The target was a DUF4065 domain-containing protein from Hyphomicrobiales.

Target sequence: MADTLRAAKTICELRGWSLSNLPLQKLLYLSHMVHLGRHGQKLAEGPFEAWDLGPVEPRLYRKVKAYGGSSIPNIFSGPIYDSGSPERDSIEFVLNDLSSATPARLVAITHQPHGAWAQNYRPNITGIVIPDDDIRAEYVRRMEKLQNRAVPA

Starting minibinder sequence: MARFLMKVREAEAEALLRFLRRNFPDVLRRGVRIERRREPDGRGIVFYVDVLVPDEDADEVMDFIVENFDPAARVRYERAGFPYARRR

Backbone model:
């Protein structure tokens, strides 16, 4: 069962409670993309919306917006996802892949041309939904690119 | 050149100006336009900020925005090869 705040808490704990609002949103979105692609299931309740600075899960935004650009403390309830769960696997895949990514790199990743955010985003319109089907399709395209790069000369 | 077009609250505008003064003073002097406006619906004061930076500095400015701005901040970001251009 999708649980936005449990996923967000898991991400924050694995990053040592160092994340501010926007980086957390981007990591949640990418974890959701991986989870859709690997397990066919939603990680976040969704839908994500296409905002100017990237995809946003509205439940998470409402929970943490009071912190603005400050690091988010443990204001979440309940346990994080256990090691070995599909949700934890998807989150750890993203966090390990992006362990040294700068915020600008996260923007480049989430704003990729022809990606799910870019296909749906319109300036000056709020609340545009990013369909999960588009997010899953982006995962498939990203995995195909990685397979092509792994082919030996 | 990269261009950031923003509609932000006072705290975000002040934080950005402090960041630019410390790290990119030439940008602050020559690459920034700011207009303070009162919102008609009683939502208070907003700042329209237009920042033009050399391409090599754009990622650091984006790092600052991502680390320090509310996700609801209205920010558009334009540079060569990055399709974030305004549409009508």
């Amino acid at each position: 069962m999708a649980d936005t705040l449990r996923a967000a808490k898991t991400i924050c704990e694995l990053r040592g409670w160092s994340l501010s609002n926007l980086p957390l949103q981007k990591l949640l979105y990418l974890s959701h993309m991986v989870h859709l692609g690997r397990h066919g299931q939603k990680l976040a309740e969704g839908p994500f919306e296409a905002w100017d600075l990237g995809p946003v899960e509205p439940r998470l935004y409402r929970k943490v917006k009071a912190y603005g650009g400050s690091s988010i403390p443990n204001i979440f309830s309940g346990p994080i996802y256990d090691s070995g769960s599909p949700e934890r696997d998807s989150i750890e895949f993203v966090l390990n892949d992006l362990s040294s990514a700068t915020p600008a790199r996260l923007v480049a990743i989430t704003h990729q041309p022809h990606g799910a955010w870019a296909q749906n985003y319109r300036p000056n319109i709020t609340g545009i939904v990013i369909p999960d089907d588009d997010i899953r399709a982006e995962y498939v395209r990203r995995m195909e690119k990685l397979q092509n790069r792994a082919v030996p000369a | 050149m990269a261009r950031f077009l923003m509609k932000v609250r006072e705290a975000e505008a002040e934080a950005l100006l402090r960041f630019l003064r410390r790290n990119f003073p030439d940008v602050l002097r020559r690459g920034v336009r700011i207009e303070r406006r009162r919102e008609p619906d009683g939502r208070g004061i907003v700042f329209y900020v237009d920042v033009l930076v050399p391409d090599e500095d754009a990622d650091e400015v984006m790092d600052f925005i991502v680390e320090n701005f509310d996700p609801a901040a209205r920010v558009r970001y334009e540079r060569a090869g990055f399709p974030y251009a305004r549409r009508r």

All structures and changes in binding described here were predicted by computation, and none was measured.

Bearing Asn68→Ala and Val75→Trp, the binder was predicted to bind far less strongly than the starting design, which remained the reference, the best design so far. Binder Val75 had rested against target Leu53, its backbone hydrogen-bonded to target Asp52. The variant could not be placed reliably, perhaps because a bulky indole crowded this loop.

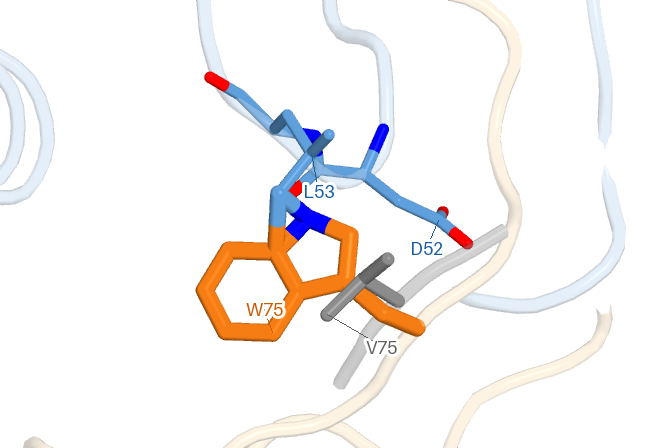
Val75→Trp beside target Asp52 and Leu53, with the old side chain gray, the new one orange and target residues blue. Dashes in these pictures mark polar contacts in a single prediction; some don't hold up in repeat predictions, and the text doesn't count them.

The variant with Val66→Ala, Ala72→Gly and Ala73→Tyr looked like a far worse binder than the reference in the prediction. In the binder's third helix, Ala66 kept target Pro103 but exchanged Pro23 for Leu22, while binder Gly72 only grazed target Trp51, against which alanine had packed. Smaller side chains may have buried less nonpolar surface, and the tyrosine found no stable partner.

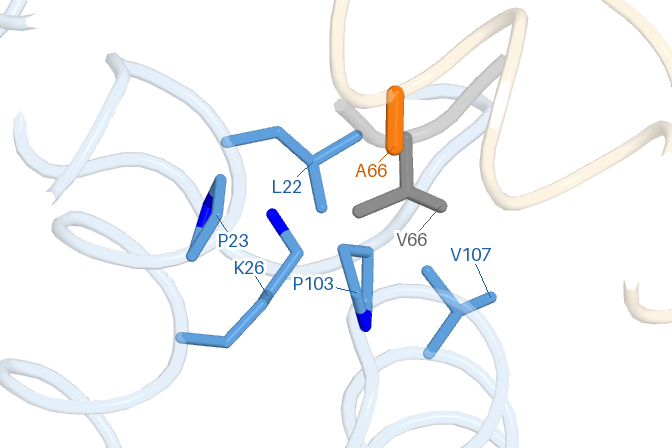
Val66→Ala near target Leu22, Pro23 and Pro103.

Had Val66→Leu, Pro71→Leu and Arg76→Lys been adopted, the reference would have been much the better predicted binder. Binder Pro71 had lain against target Asn21, Leu22, Trp51 and Tyr61, and no dependable complex emerged for the variant. Losing the proline ring may have loosened the loop, or binder Leu66 may have fitted poorly.

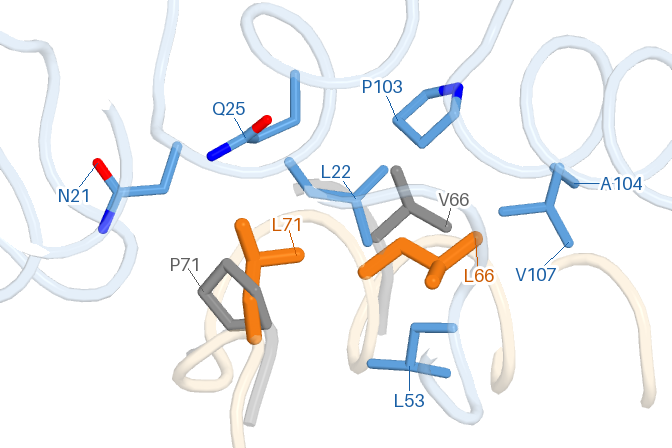
Pro71→Leu and Val66→Leu near target Asn21, Leu22 and Pro103.

Together, Leu5→Arg, Val66→Ile and Pro71→Glu were predicted to benefit binding, and this variant became the reference. Binder Ile66 kept target Pro23 and Pro103 and added Leu22, whereas Glu71 gave up most of the proline's packing and Arg5 made no lasting contact. The binder also shifted, bringing its Met62 onto target Leu53 and its Ala73 onto target Trp51. Isoleucine, branched like valine but one carbon larger, plausibly filled the hydrophobic patch better, although its effect was not isolated.

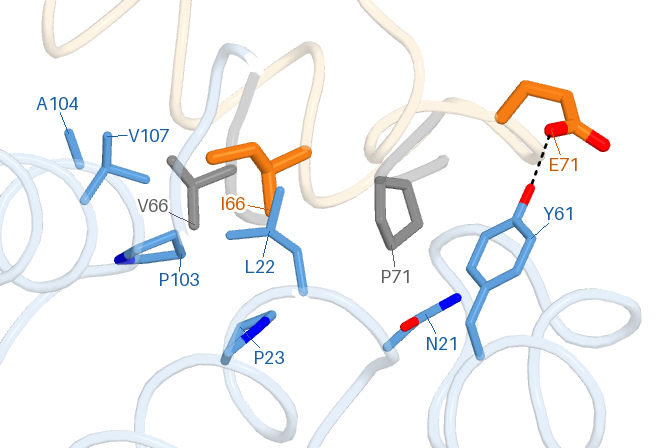
Val66→Ile and Pro71→Glu near target Leu22, Pro23, Tyr61 and Pro103.

Carrying Phe69→Leu and Asp70→Ser as well, the binder was predicted to bind more strongly, and both edits entered the reference. Binder residue 69 skimmed target Gly68 and Gly69 before and after. Binder Asp70 had packed against target Gly68, whereas serine only brushed target Lys65, Gly68 and Gly69. These faint loop contacts did not explain the gain.

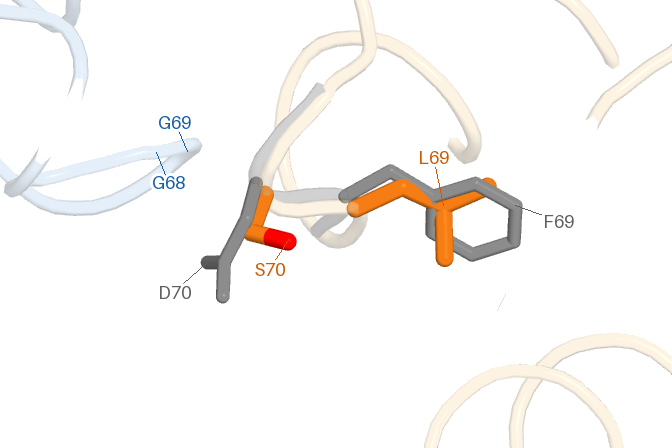
Asp70→Ser and Phe69→Leu beside target Gly68 and Gly69.

The Asp63→Gly and Glu67→Leu variant looked far weaker than the reference when modelled, and its position on the target was uncertain. Binder Asp63 had hydrogen-bonded to the backbone of target Ala104, and binder Glu67 to target Ser20. Neither replacement could form side-chain hydrogen bonds, and glycine may also have destabilized the helix.

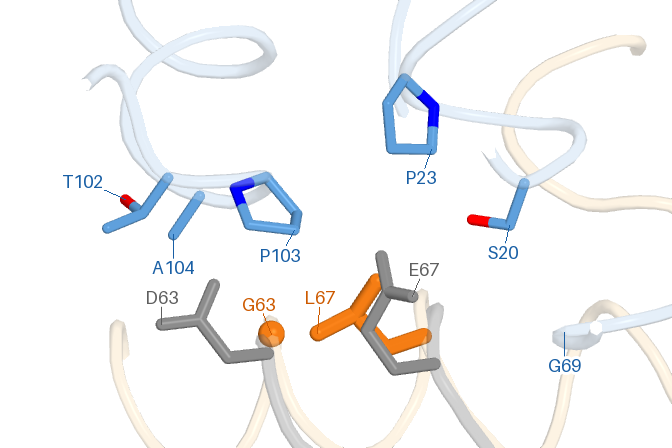
Glu67→Leu and Asp63→Gly, laid onto the reference pose, near target Ser20, Pro103 and Ala104.

Had Asp59→Glu, Met62→Tyr and Tyr84→His gone ahead, predicted binding would have fallen far below that of the reference. Binder Met62 had fitted against target Leu53, Ala104 and Val107, binder Asp59 against target Ala104, and binder Tyr84 against target Tyr121 and Pro123. The variant found no convincing binding mode, possibly because a rigid ring could not follow methionine's flexible path.

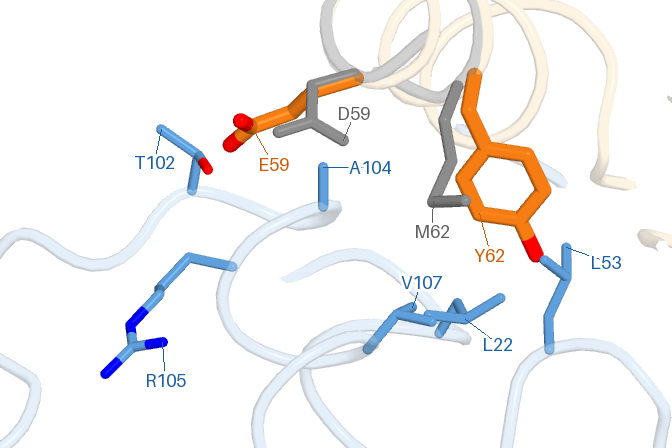
Met62→Tyr and Asp59→Glu, laid onto the reference pose, near target Leu53, Ala104 and Val107.

Met62→Ile, Ala72→Gly and Tyr77→Asn were expected to be highly detrimental to binding, and left the complex poorly defined. Tyr77, on the binder's fourth strand, had packed against target Leu53 and His111 while its backbone bonded to target Asp52. Asparagine could in principle keep that bond, but would hardly replace the ring's surface.

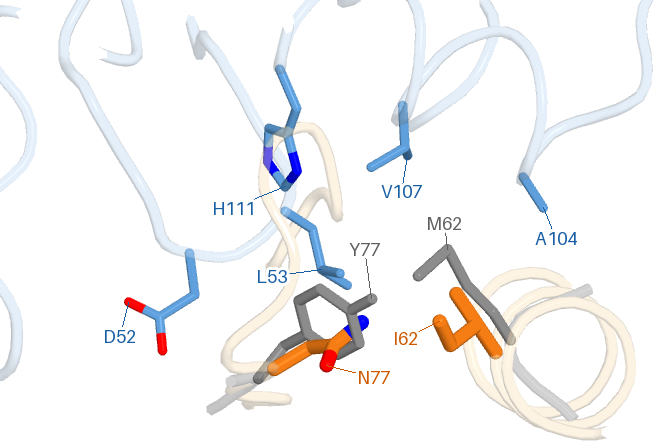
Met62→Ile and Tyr77→Asn, laid onto the reference pose, near target Leu53, Val107 and His111.

With Leu69→Ile, Arg74→Val and Pro83→Thr, the binder was predicted to bind far less strongly, in no settled orientation. Binder Arg74 had lain against target Trp51 and hydrogen-bonded to target Tyr61, a dual role beyond valine. Binder Leu69 and Pro83 had been marginal contacts, though the proline may have shaped its loop.

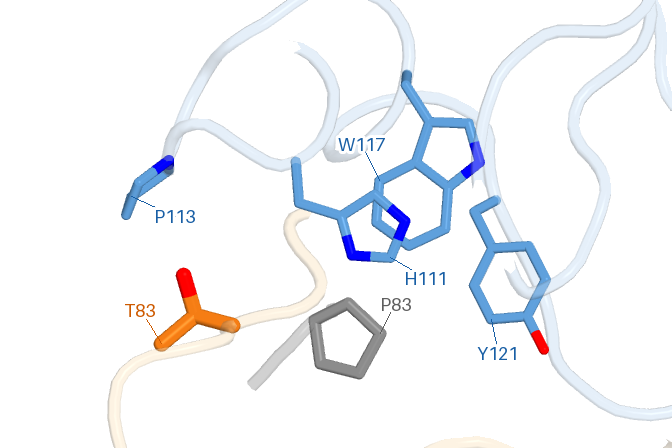
Pro83→Thr near target His111, Pro113 and Trp117.

The variant combining Arg76→Tyr, Pro83→Ala and Tyr84→Ala looked like a much poorer binder in the model, which gave no trustworthy placement. Binder Arg76 had formed a salt bridge with target Asp52 and a hydrogen bond with target Asn124. Losing that charge, along with the ring covering target Tyr121 and Pro123, probably weakened adjoining patches at once.

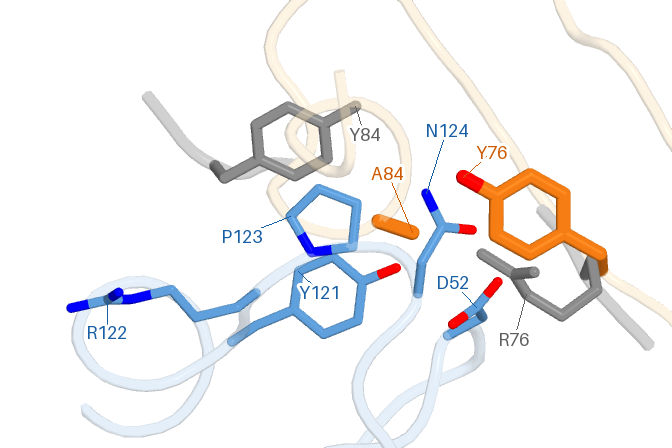
Arg76→Tyr and Tyr84→Ala, laid onto the reference pose, near target Asp52, Tyr121, Pro123 and Asn124.

Had Arg74→Gln, Arg76→Lys and Tyr77→Phe been accepted, the reference would have been the better predicted binder. Binder Phe77 retained the tyrosine's contacts, and Gln74 still bonded to target Tyr61 but left target Trp51. Binder Lys76 scarcely reached target Asp52, suggesting that charge alone could not replace arginine's longer, forked side chain. Binder Glu67 and Glu71 also lost their hydrogen bonds to the target.

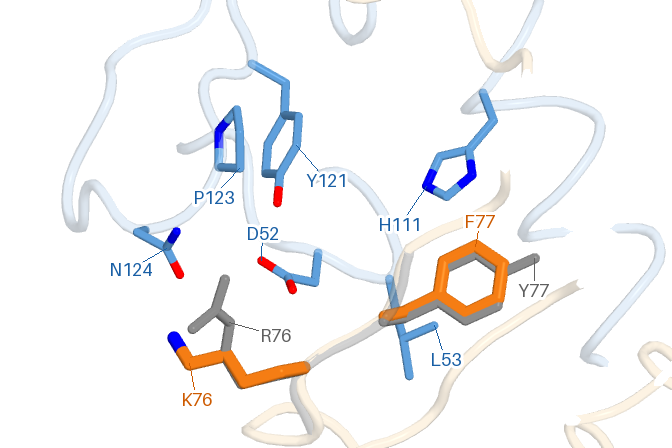
Tyr77→Phe and Arg76→Lys near target Asp52, Leu53, His111 and Asn124.

Ile66→Gln and Phe82→Asn were computed to be severely detrimental relative to the reference, with no credible bound arrangement. Binder Ile66 had covered target Leu22, Pro23 and Pro103, and binder Phe82 had met the rings of target His111 and Trp117. Polar amides, which are costly to bury, presumably suited these surfaces poorly.

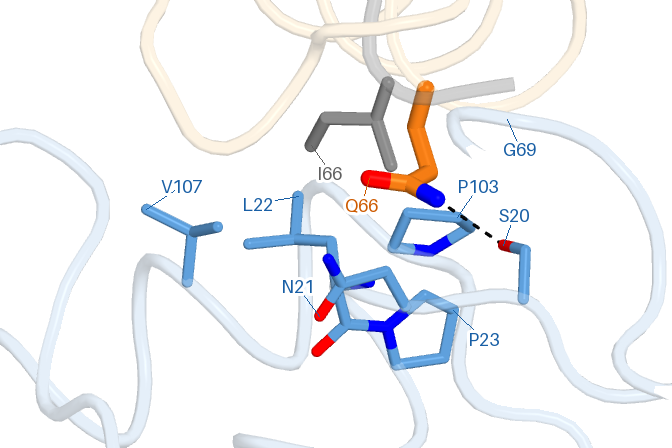
Ile66→Gln near target Leu22, Pro23 and Pro103.

Bearing Met62→Leu and Ala72→Ser, the binder had far weaker predicted affinity. Binder Leu62 kept target Ala104 and Val107 but no longer reached Leu53, and binder Ser72 held no contact. The hydrogen bonds from binder Arg74 and Tyr77 also disappeared, suggesting that even modest edits could disturb the neighbouring loop and strand.

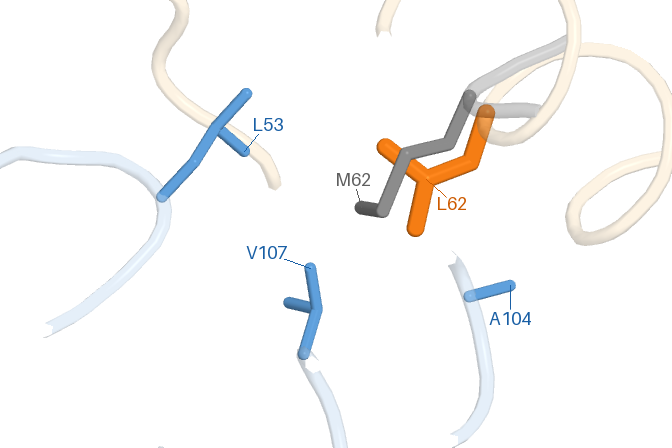
Met62→Leu beside target Leu53, Ala104 and Val107.

The Ala72→Lys, Ala73→Leu and Arg74→Met variant appeared far worse than the reference in the prediction, and its placement was unresolved. Binder Ala73 had sat against target Trp51 and Tyr61, where there may have been little room for leucine. Methionine, in turn, could not donate arginine's hydrogen bond to target Tyr61.

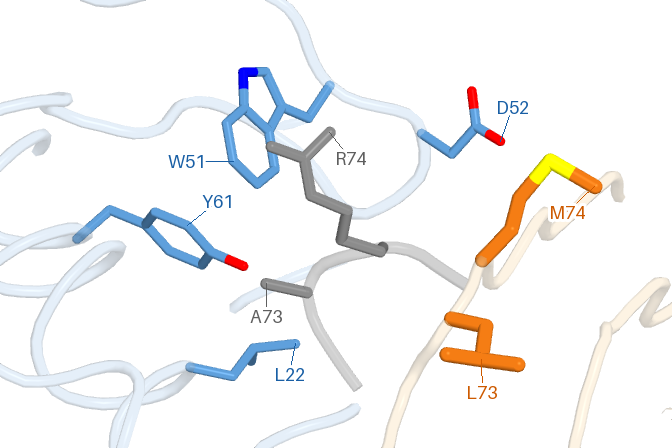
Arg74→Met and Ala73→Leu near target Trp51 and Tyr61.

Had Ile66→Tyr, Val75→Thr and Phe82→Tyr been kept, predicted binding would have fallen far short of the reference. Each edit brought a hydroxyl to a packing site, including that of binder Val75 on target Leu53, and tyrosine was perhaps too large at position 66. Without a reliable complex, these explanations remained tentative.

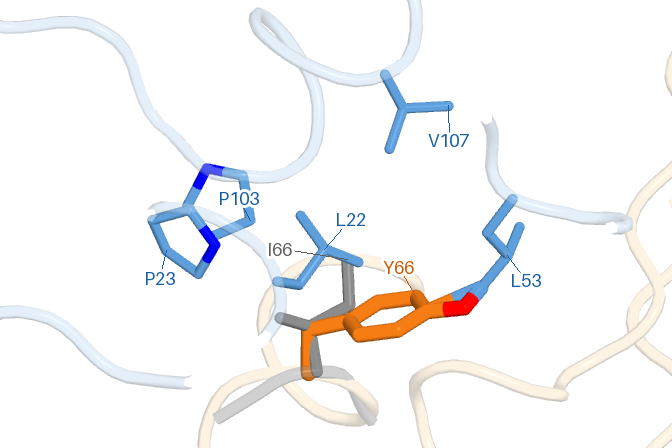
Ile66→Tyr near target Leu22, Pro23 and Pro103.

Asp63→Asn and Arg76→Gln were predicted to harm binding greatly. Binder Asn63 preserved the bond to the backbone of target Ala104, but binder Gln76 lost both the salt bridge to target Asp52 and the bond to target Asn124. This pointed to the arginine as the larger loss, although binder Glu67 also lost its bond to target Ser20.

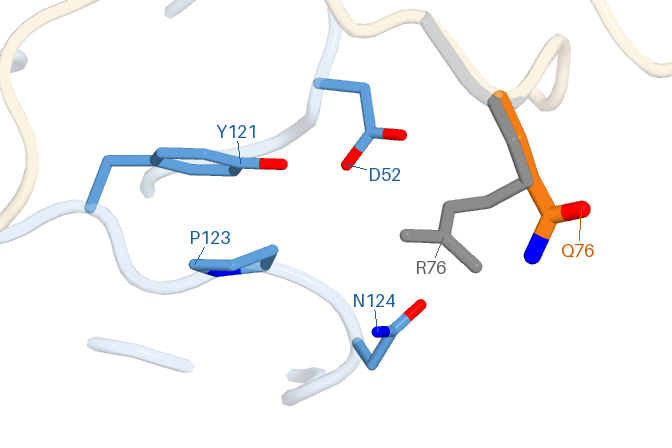
Arg76→Gln near target Asp52 and Asn124.

With Glu67→Ser and Ala73→Val, the binder was expected to bind much less strongly. The short binder Ser67 lost the hydrogen bond to target Ser20 and most of the packing on target Pro103. Binder Val73 added target Leu22 to its existing contacts, so an extra contact did not ensure a better design.

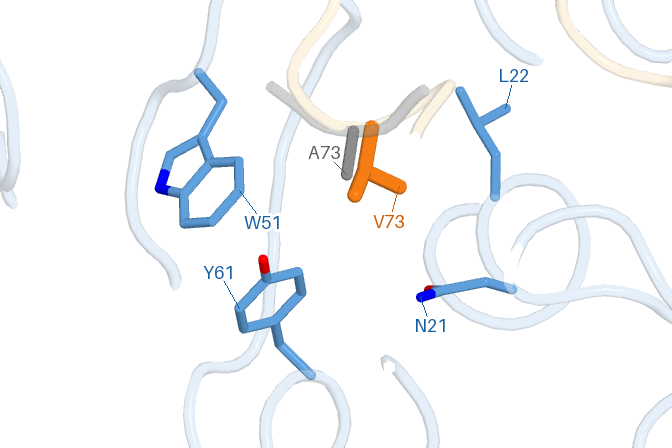
Ala73→Val near target Leu22, Trp51 and Tyr61.

The Met62→Ile, Asp63→Leu and Ala72→Tyr variant looked like a far worse binder when modelled, and yielded no clear complex. Leucine could not accept the hydrogen bond from the backbone of target Ala104, isoleucine lacked methionine's reach, and tyrosine may have crowded the loop.

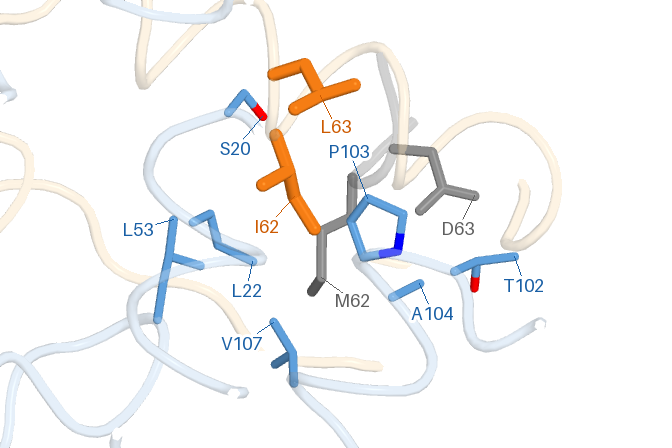
Met62→Ile and Asp63→Leu near target Leu53, Ala104 and Val107.

The best design therefore carried Leu5→Arg, Val66→Ile, Phe69→Leu, Asp70→Ser and Pro71→Glu, and was predicted to bind far better than the starting design.

Final sequence: MARFRMKVREAEAEALLRFLRRNFPDVLRRGVRIERRREPDGRGIVFYVDVLVPDEDADEVMDFIIENLSEAARVRYERAGFPYARRR

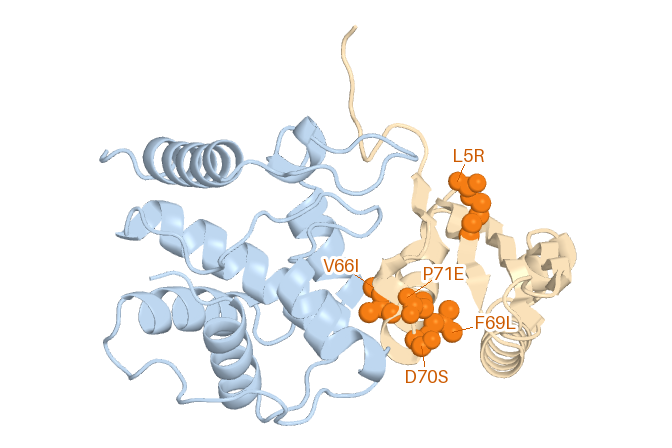
The final complex, with the target pale blue, the binder pale orange and side chains that differ from the start as orange spheres.

Because edits always came in groups, preferences at single positions remained inferences. On the binder's third helix, the predictions favored a long, flexible methionine at 62 against target Leu53, Ala104 and Val107, and isoleucine at 66 against target Leu22, Pro23 and Pro103. Beside these, they favored hydrogen-bond acceptors at 63 and 67, reaching the backbone of target Ala104 and target Ser20, respectively.

Further along the binder, they favored small residues at 72 and 73, Glu71 and Arg74 bonding to target Tyr61, nonpolar Val75 on target Leu53, and Arg76 paired with target Asp52. Aromatic rings at binder positions 77, 82 and 84 covered target His111, Trp117 and Tyr121. The predictions disfavored variants that put bulky rings at 62, 66 or 75, placed polar groups on the hydrophobic patches, shortened binder Glu67 or replaced binder Arg76, even with lysine.